The target, septicolysin from Metamycoplasma hominis: MKLSIKEIIKKIKLLELDLEDLKKEESKENFIVYLENKRPTNIEYDYQDYSNKIKNLYNEIFKLRTLVQVTNINTITSYKKHSISELIILLAQKSNQLERLQEMRDCKKISRVTTNDGQNEYTEYLFDPKMVAIELRKLNKEISEIQIAIDSANINTLVEVK

The starting design, a minibinder of 94 residues: SDDRVRSLAEIGEIVAEVLALVAEMPPGSTLVVLDDLVIVSARRGAPDPGDPSPESDPRYAQVLIVDLATGRRWRLVLPATATADEVEAAMRRQ

Backbone model:
């Protein structure tokens, strides 16, 4: 069966929901409450059955998450011949750089305050906020291109699951 | 008893089948297969003028093998025509 990375990730999320539901169901059934001398005799809780079902779900999730990791490492995108995993790293780094440049763009190049003795004190930033704005625009375009390449790879990369 | 551990010979057969399939795909193509507890990823070399390495040679593939039963992993560069025995031998050399 051929699945995209996106479809595998969706399958993982559904398995994680099934696991959470199973654990919640168990927690409602793994104890009894009874009055003295009125202990019920027909108890249907089976610890080993729940343990096996939970283990099987974890094993499936582990298998599929590892499959996604292998695929991300070994699949080369058209964006500067980076792998999917490398693009994810680059996107995070460039997004952090975006925050730095946004703060620098918003600085007033030079400002003045008058001191208590009537003198002017100047604060001057040693970079040009207008040039920072140009670099910020280039960075935004680059982030958009990387994000498109990741999204495309998640849809277009097919994995054979037997 | 649940015997999910495959021998190197059995993994070699899976890898040889993956290589045969990727050899029929365009240069630079990647094929990833999950067979029970074995993951095989093969990328066929894409020509890059001036690069004589096997990574840029369409006669070769870069292969990543992950055996989930044992946690063992292999990273190999193999001819796309490698037989199961040749794959097994390469795995043993790692």
């Amino acid at each position: 069966m051929k699945l995209s990375i996106k479809e595998i990730i969706k399958k993982i999320k559904l398995l994680e929901l099934d696991l959470e539901d199973l654990k919640k169901e168990e927690s409602k059934e793994n104890f009894i409450v009874y009055l003295e001398n009125k202990r019920p005799t027909n108890i249907e809780y089976d610890y080993q059955d729940y343990s096996n079902k939970i283990k099987n779900l974890y094993n499936e999730i582990f298998k599929l998450r590892t499959l996604v990791q292998v695929t991300n490492i070994n699949t080369i995108t058209s964006y500067k011949k980076h792998s999917i995993s490398e693009l994810i790293i680059l996107l995070a780094q460039k997004s952090n750089q975006l925050e730095r440049l946004q703060e620098m763009r918003d600085c007033k190049k030079i400002s003045r305050v008058t001191t208590n003795d009537g003198q002017n004190e100047y604060t001057e930033y040693l970079f040009d906020p207008k040039m920072v704005a140009i670099e910020l625009r280039k960075l935004n375009k680059e982030i958009s291109e990387i994000q498109i390449a990741i999204d495309s790879a998640n849809i277009n990369t097919l994995v054979e699951v037997k | 008893s649940d015997d999910r551990v495959r021998s190197l010979a059995e993994i070699g057969e899976i890898v040889a089948e993956v290589l045969a399939l990727v050899a029929e795909m365009p240069p630079g193509s990647t094929l990833v297969v999950l067979d029970d507890l074995v993951i095989v990823s093969a990328r066929r070399g894409a020509p890059d003028p001036g690069d004589p390495s096997p990574e840029s040679d369409p006669r070769y593939a870069q292969v990543l093998i992950v055996d989930l039963a044992t946690g063992r992993r292999w990273r190999l560069v193999l001819p796309a025509t490698a037989t199961a025995d040749e794959v097994e031998a390469a795995m043993r050399r790692q």

The site had two main parts: a target helix presenting Phe62, Lys63, Thr66, Leu67, Val70, Thr71, Ile73 and Asn74, and a neighboring target strand running from Leu158 to Val161. The binder's first strand paired with that strand through backbone hydrogen bonds, while its second and third strands lay against the helix. All structures and outcomes described here were computed from models of the interface, and none was measured.

Each step altered the best design so far, called the parent. The first combined L37E and L68D in binder loops with V66Q in the third strand, and the calculation disfavored it. Leu68 had rested on target Phe62, Lys63 and Thr66, whereas the other two residues only grazed the helix. The variant could not be placed reliably. Losing nonpolar cover over Phe62 was a plausible cause, but no substitution was tested alone.

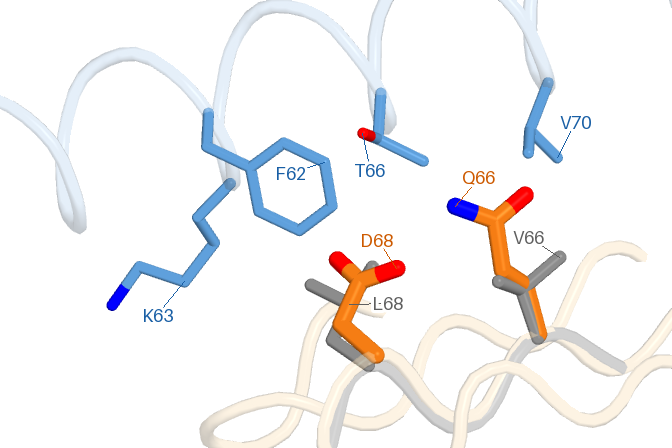
L68D and V66Q laid onto the parent's pose near target Phe62, Lys63, Thr66 and Val70, with old side chains gray, new ones orange and target residues blue. Dashes in these pictures mark polar contacts in a single prediction; some don't hold up in repeat predictions, and the text doesn't count them.

With I39V, in the binder's second strand, the modelled interaction got weaker. Ile39 had sat against target Thr66, Leu67 and Val70, and the valine variant had no dependable pose. Valine is one carbon smaller, so it probably filled this largely nonpolar patch less completely.

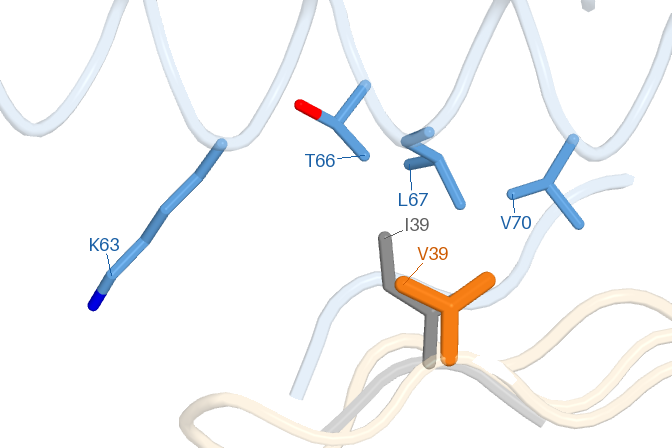
I39V beside target Lys63, Thr66, Leu67 and Val70.

D35R, in the first strand, was predicted to be tolerated, with no gain, and was not kept. Like the aspartate, arginine lay against target Lys162. It added a salt bridge to target Glu160 but also put a positive charge beside the lysine, and the two effects may have cancelled.

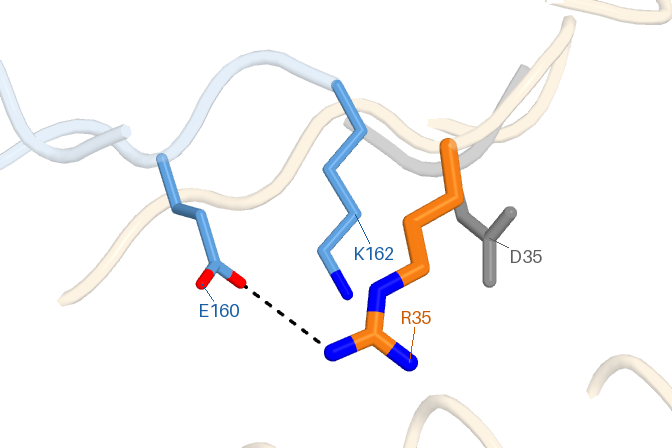
D35R with target Glu160 and Lys162.

The next step joined L34F and R43Q, in the first and second strands, with D48G in a loop, and was predicted to be damaging. Leu34 had nestled among target Lys63, Leu67 and Val161. Arg43 had hydrogen-bonded to the backbone of target Asn74 and leaned on Ile76, while Asp48 only brushed target Lys81. With no trustworthy model of the variant complex, the effects of the bulkier ring and the two lost charges could not be separated.

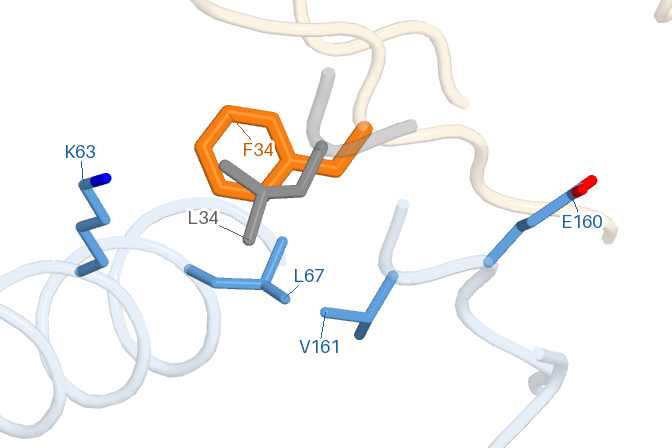
L34F among target Lys63, Leu67, Glu160 and Val161.

The calculation disfavored V32M, in the first strand. Val32 had touched both parts of the site, target Thr71 and Val159, while its backbone paired with Glu160. The variant's placement was uncertain. A long, flexible methionine may have suited this junction less well than a compact, strand-favoring valine.

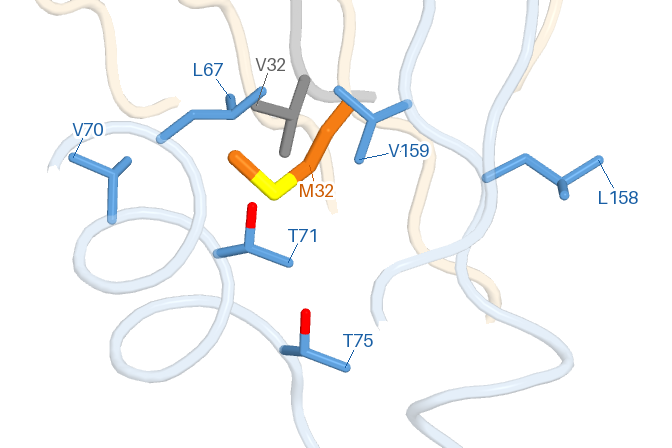
V32M near target Leu67, Thr71, Leu158 and Val159.

Q62V, in the third strand, made the modelled interaction much stronger and gave a new parent. The glutamine had scarcely reached target Asn74, whereas Val62 hydrogen-bonded to it through the binder's backbone. The first strand also adjusted: Leu31 met target Leu158, and Val32 gained contact with target Leu67 and a backbone bond to Leu158, although Val33 and Leu34 lost their packing on target Glu160 and Lys63. Valine may therefore have acted indirectly, by steadying the sheet.

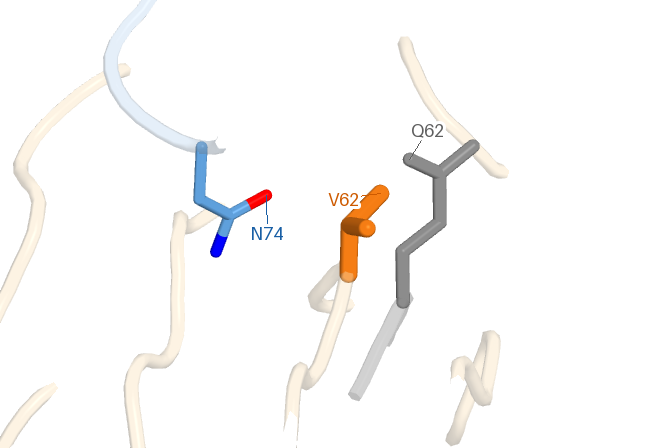
Q62V next to target Asn74.

On this parent, L31F and D35N in the first strand, with D36T in the following loop, were strongly disfavored. Leu31 had contacted target Leu158 and Asp35 target Lys162, with Asp36 at the fringe of target Lys63 and Lys162. No reliable pose emerged. Crowding by phenylalanine or removal of negative charge near the lysines could each have contributed.

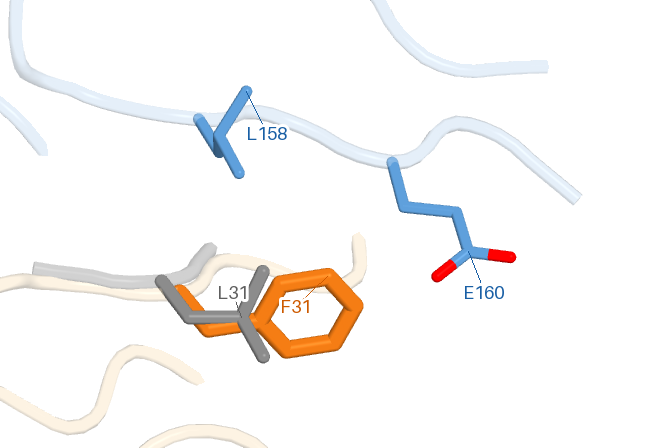
L31F laid onto the parent's pose beside target Leu158 and Glu160.

Combining E17Q in the binder's first helix with I39H and L64T in its sheet was predicted to be very damaging. Glu17 had been marginal to target Lys162, but Ile39 had covered target Thr66, Leu67 and Val70, and Leu64 had covered Val70, Ile73 and Asn74. The variant's position was unresolved. Making two central residues more polar was the likeliest explanation, though the step did not isolate either.

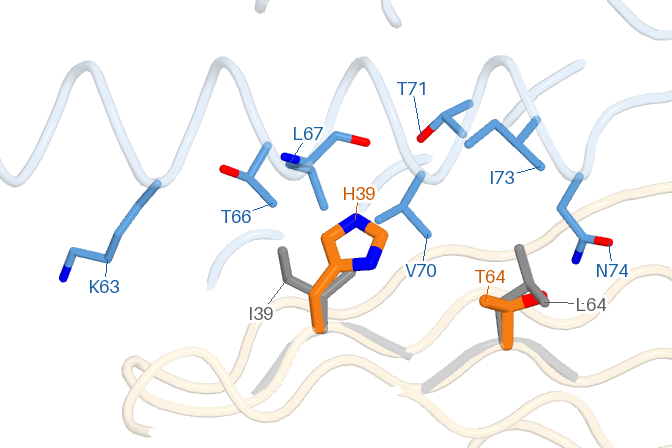
I39H and L64T laid onto the parent's pose against target Thr66, Leu67, Val70, Ile73 and Asn74.

L64E, in the third strand, left the modelled interaction far weaker. Glutamate still touched target Asn74 and hydrogen-bonded to it, but gave up Val70 and Ile73. Binder residues 31 and 32 also lost contacts with target Leu158 and Leu67. The new polar bond apparently could not replace leucine's nonpolar fit.

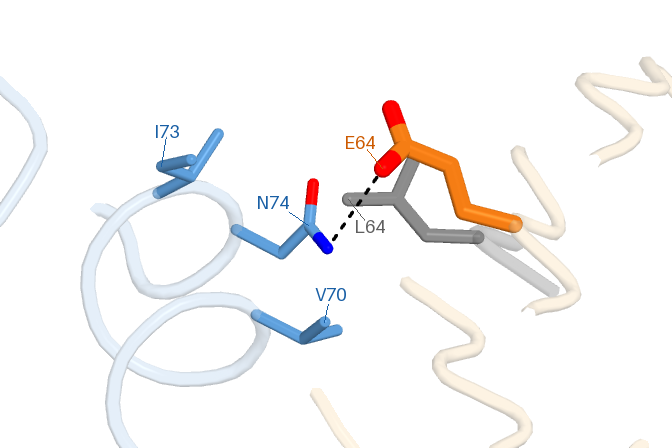
L64E with target Val70, Ile73 and Asn74.

R43K, in the second strand, was heavily disfavored by the calculation. Arginine had bonded to the backbone of target Asn74 while lying along Asn74 and Ile76, and the lysine variant could not be positioned with confidence. Since the charge was unchanged, arginine's reach and flat, hydrogen-bonding guanidinium group seemed to be what mattered.

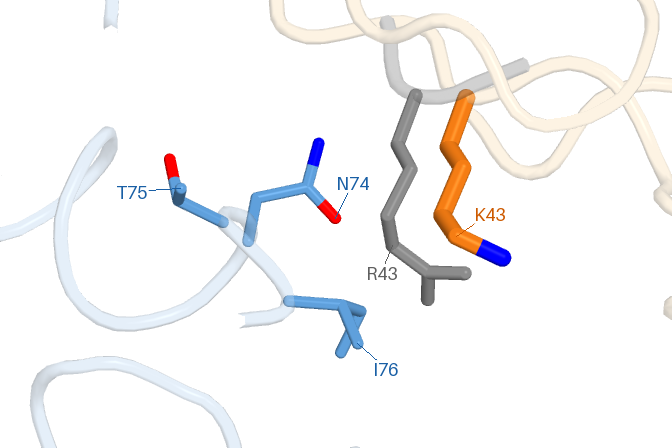
R43K near target Asn74, Thr75 and Ile76.

Another step at position 64, L64W, was predicted to be highly damaging. Tryptophan kept contact with target Ile73 and Asn74 but missed Val70. Binder Leu31 also parted from target Leu158, although Arg43 gained a hydrogen bond to target Asn74. Glutamate had lost Val70 too, suggesting that this position needed a shape able to reach that residue, which bulk alone did not supply.

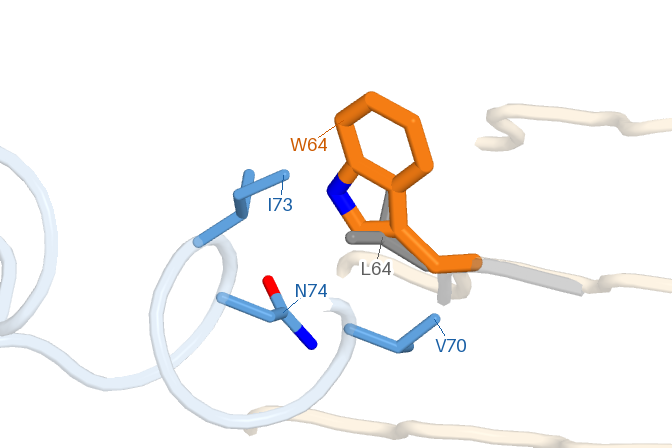
L64W against target Val70, Ile73 and Asn74.

T30N, in the first strand, was predicted to be advantageous and was carried forward. Threonine had touched target Thr157 and paired with the backbone of Leu158. Asparagine instead rested on target Asn74 and hydrogen-bonded to Thr75. The contacts that binder residues 31 and 32 had gained with Q62V disappeared, those lost by Val33 and Leu34 returned, and Arg43 added a bond to target Asn74. The amide appeared well suited to the polar end of the target helix.

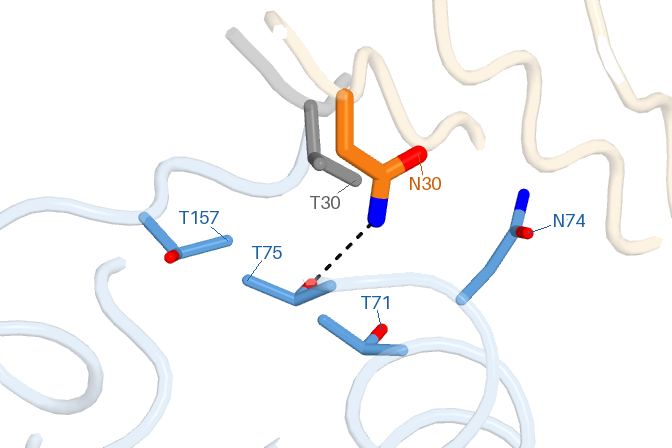
T30N among target Thr71, Asn74, Thr75 and Thr157.

The modelled interaction got weaker when V32G was made on this parent. Glycine kept the backbone bond to target Glu160 and added one to Leu158, but had no side chain for Thr71 and Val159. Binder Val33 also came away from target Glu160 and Lys162. The lost packing presumably outweighed the longer strand pairing.

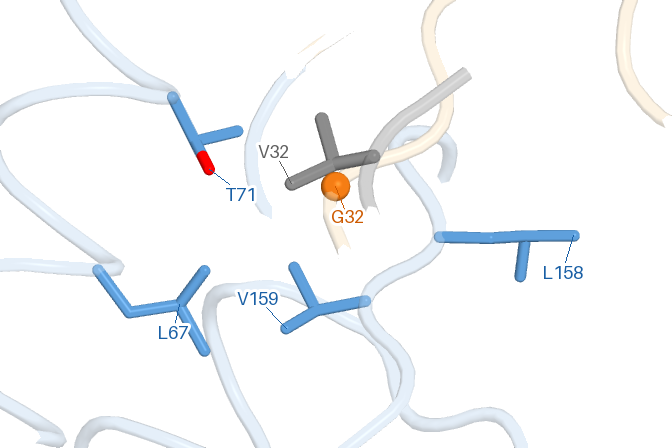
V32G beside target Leu67, Thr71, Leu158 and Val159.

V32G then came together with L21E in the first helix and D36G in a loop, a combination that the calculation favored and that became the parent. Leu21 had made no steady contact, whereas Glu21 formed a salt bridge with target Lys2, despite lying near the like-charged Glu160. Gly32 again paired with target Leu158 and Glu160, and Gly36 only skimmed target Lys63. Salt bridges also appeared from binder Asp3 to target Lys63 and from binder Glu17 to target Lys162. Because V32G alone had been disfavored, the gain probably depended on one or both of its companions, perhaps through this charge pairing around the rim.

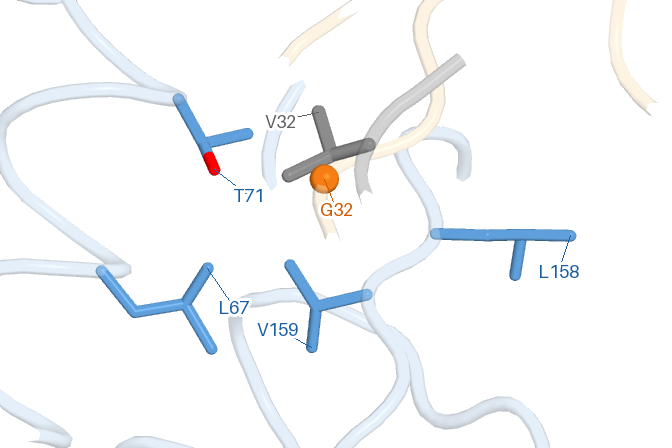
V32G, here accompanied by L21E and D36G, beside target Leu67, Thr71, Leu158 and Val159.

R43V was predicted to be damaging. Valine still touched target Asn74 but lost the bond to its backbone and the contact with Ile76. Gains elsewhere, including binder Val66 meeting target Val70, did not compensate. As with lysine, the result pointed to a need for arginine's length and hydrogen bonding.

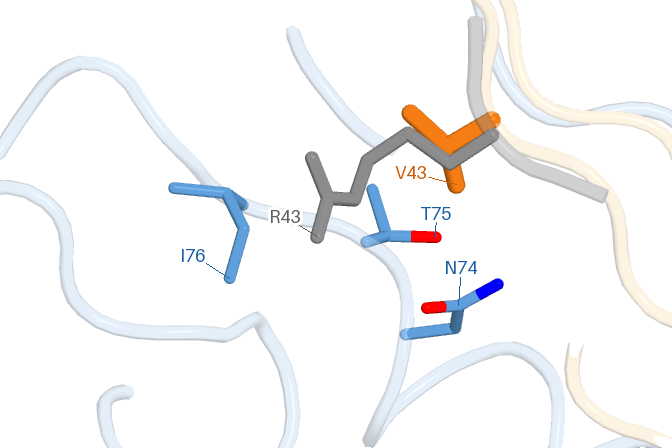
R43V near target Asn74, Thr75 and Ile76.

G32A was tolerated in the calculation, with no clear change, so the parent kept glycine. Alanine preserved the backbone bonds to target Leu158 and Glu160 and touched Thr71, though it did not reach Val159 as valine had. Binder Met25 and Asn30 also gained contacts with target Leu158. The contacts did not explain why these additions brought no benefit.

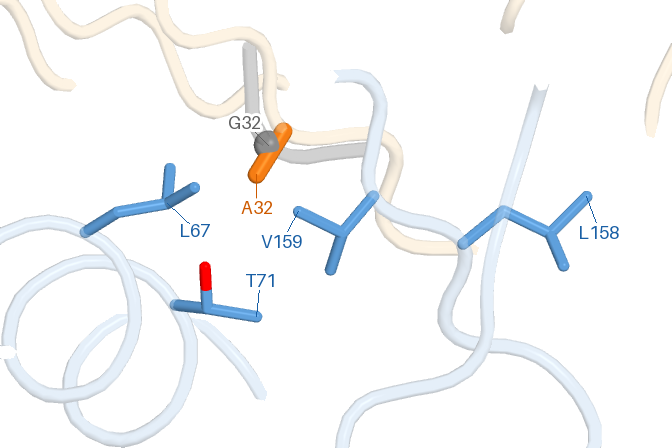
G32A with target Leu67, Thr71, Leu158 and Val159.

The best design carried L21E, T30N, V32G, D36G and Q62V. Its interface was confidently predicted, and the calculation favored it over the start by a wide margin.

Its sequence: SDDRVRSLAEIGEIVAEVLAEVAEMPPGSNLGVLDGLVIVSARRGAPDPGDPSPESDPRYAVVLIVDLATGRRWRLVLPATATADEVEAAMRRQ

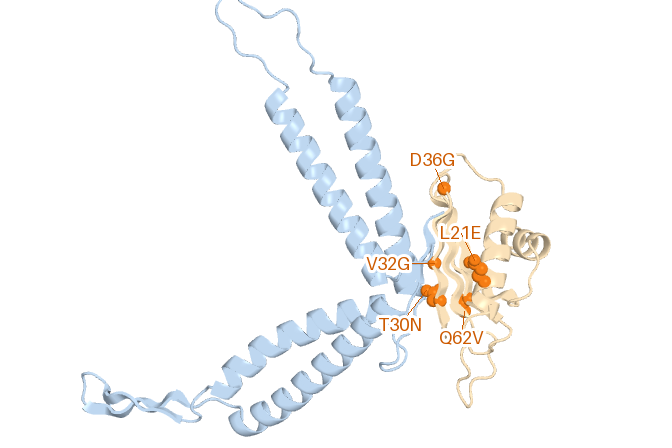
The whole final complex, with the target pale blue, the binder pale orange and the side chains that differ from the start as orange spheres.

Overall, the predictions favored a binder that paired its first strand with the target backbone at Leu158, Glu160 and Lys162 and covered the adjacent helix with aliphatic side chains. Ile39 and Leu64, meeting over target Val70, had the clearest support, with Leu34 and Leu68 extending the patch. Around target Asn74, the preferred binder residues were arginine at 43, asparagine at 30 and valine at 62. Position 32 preferred valine to methionine or glycine when changed alone, although glycine and alanine served about equally alongside Glu21 and Gly36. Acidic residues facing target Lys2, Lys63, Lys81 and Lys162 ringed the best model, but their separate contributions remained untested. The calculations argued against shortening Ile39, putting an acidic or bulky aromatic side chain at 64, and replacing Arg43, even with lysine.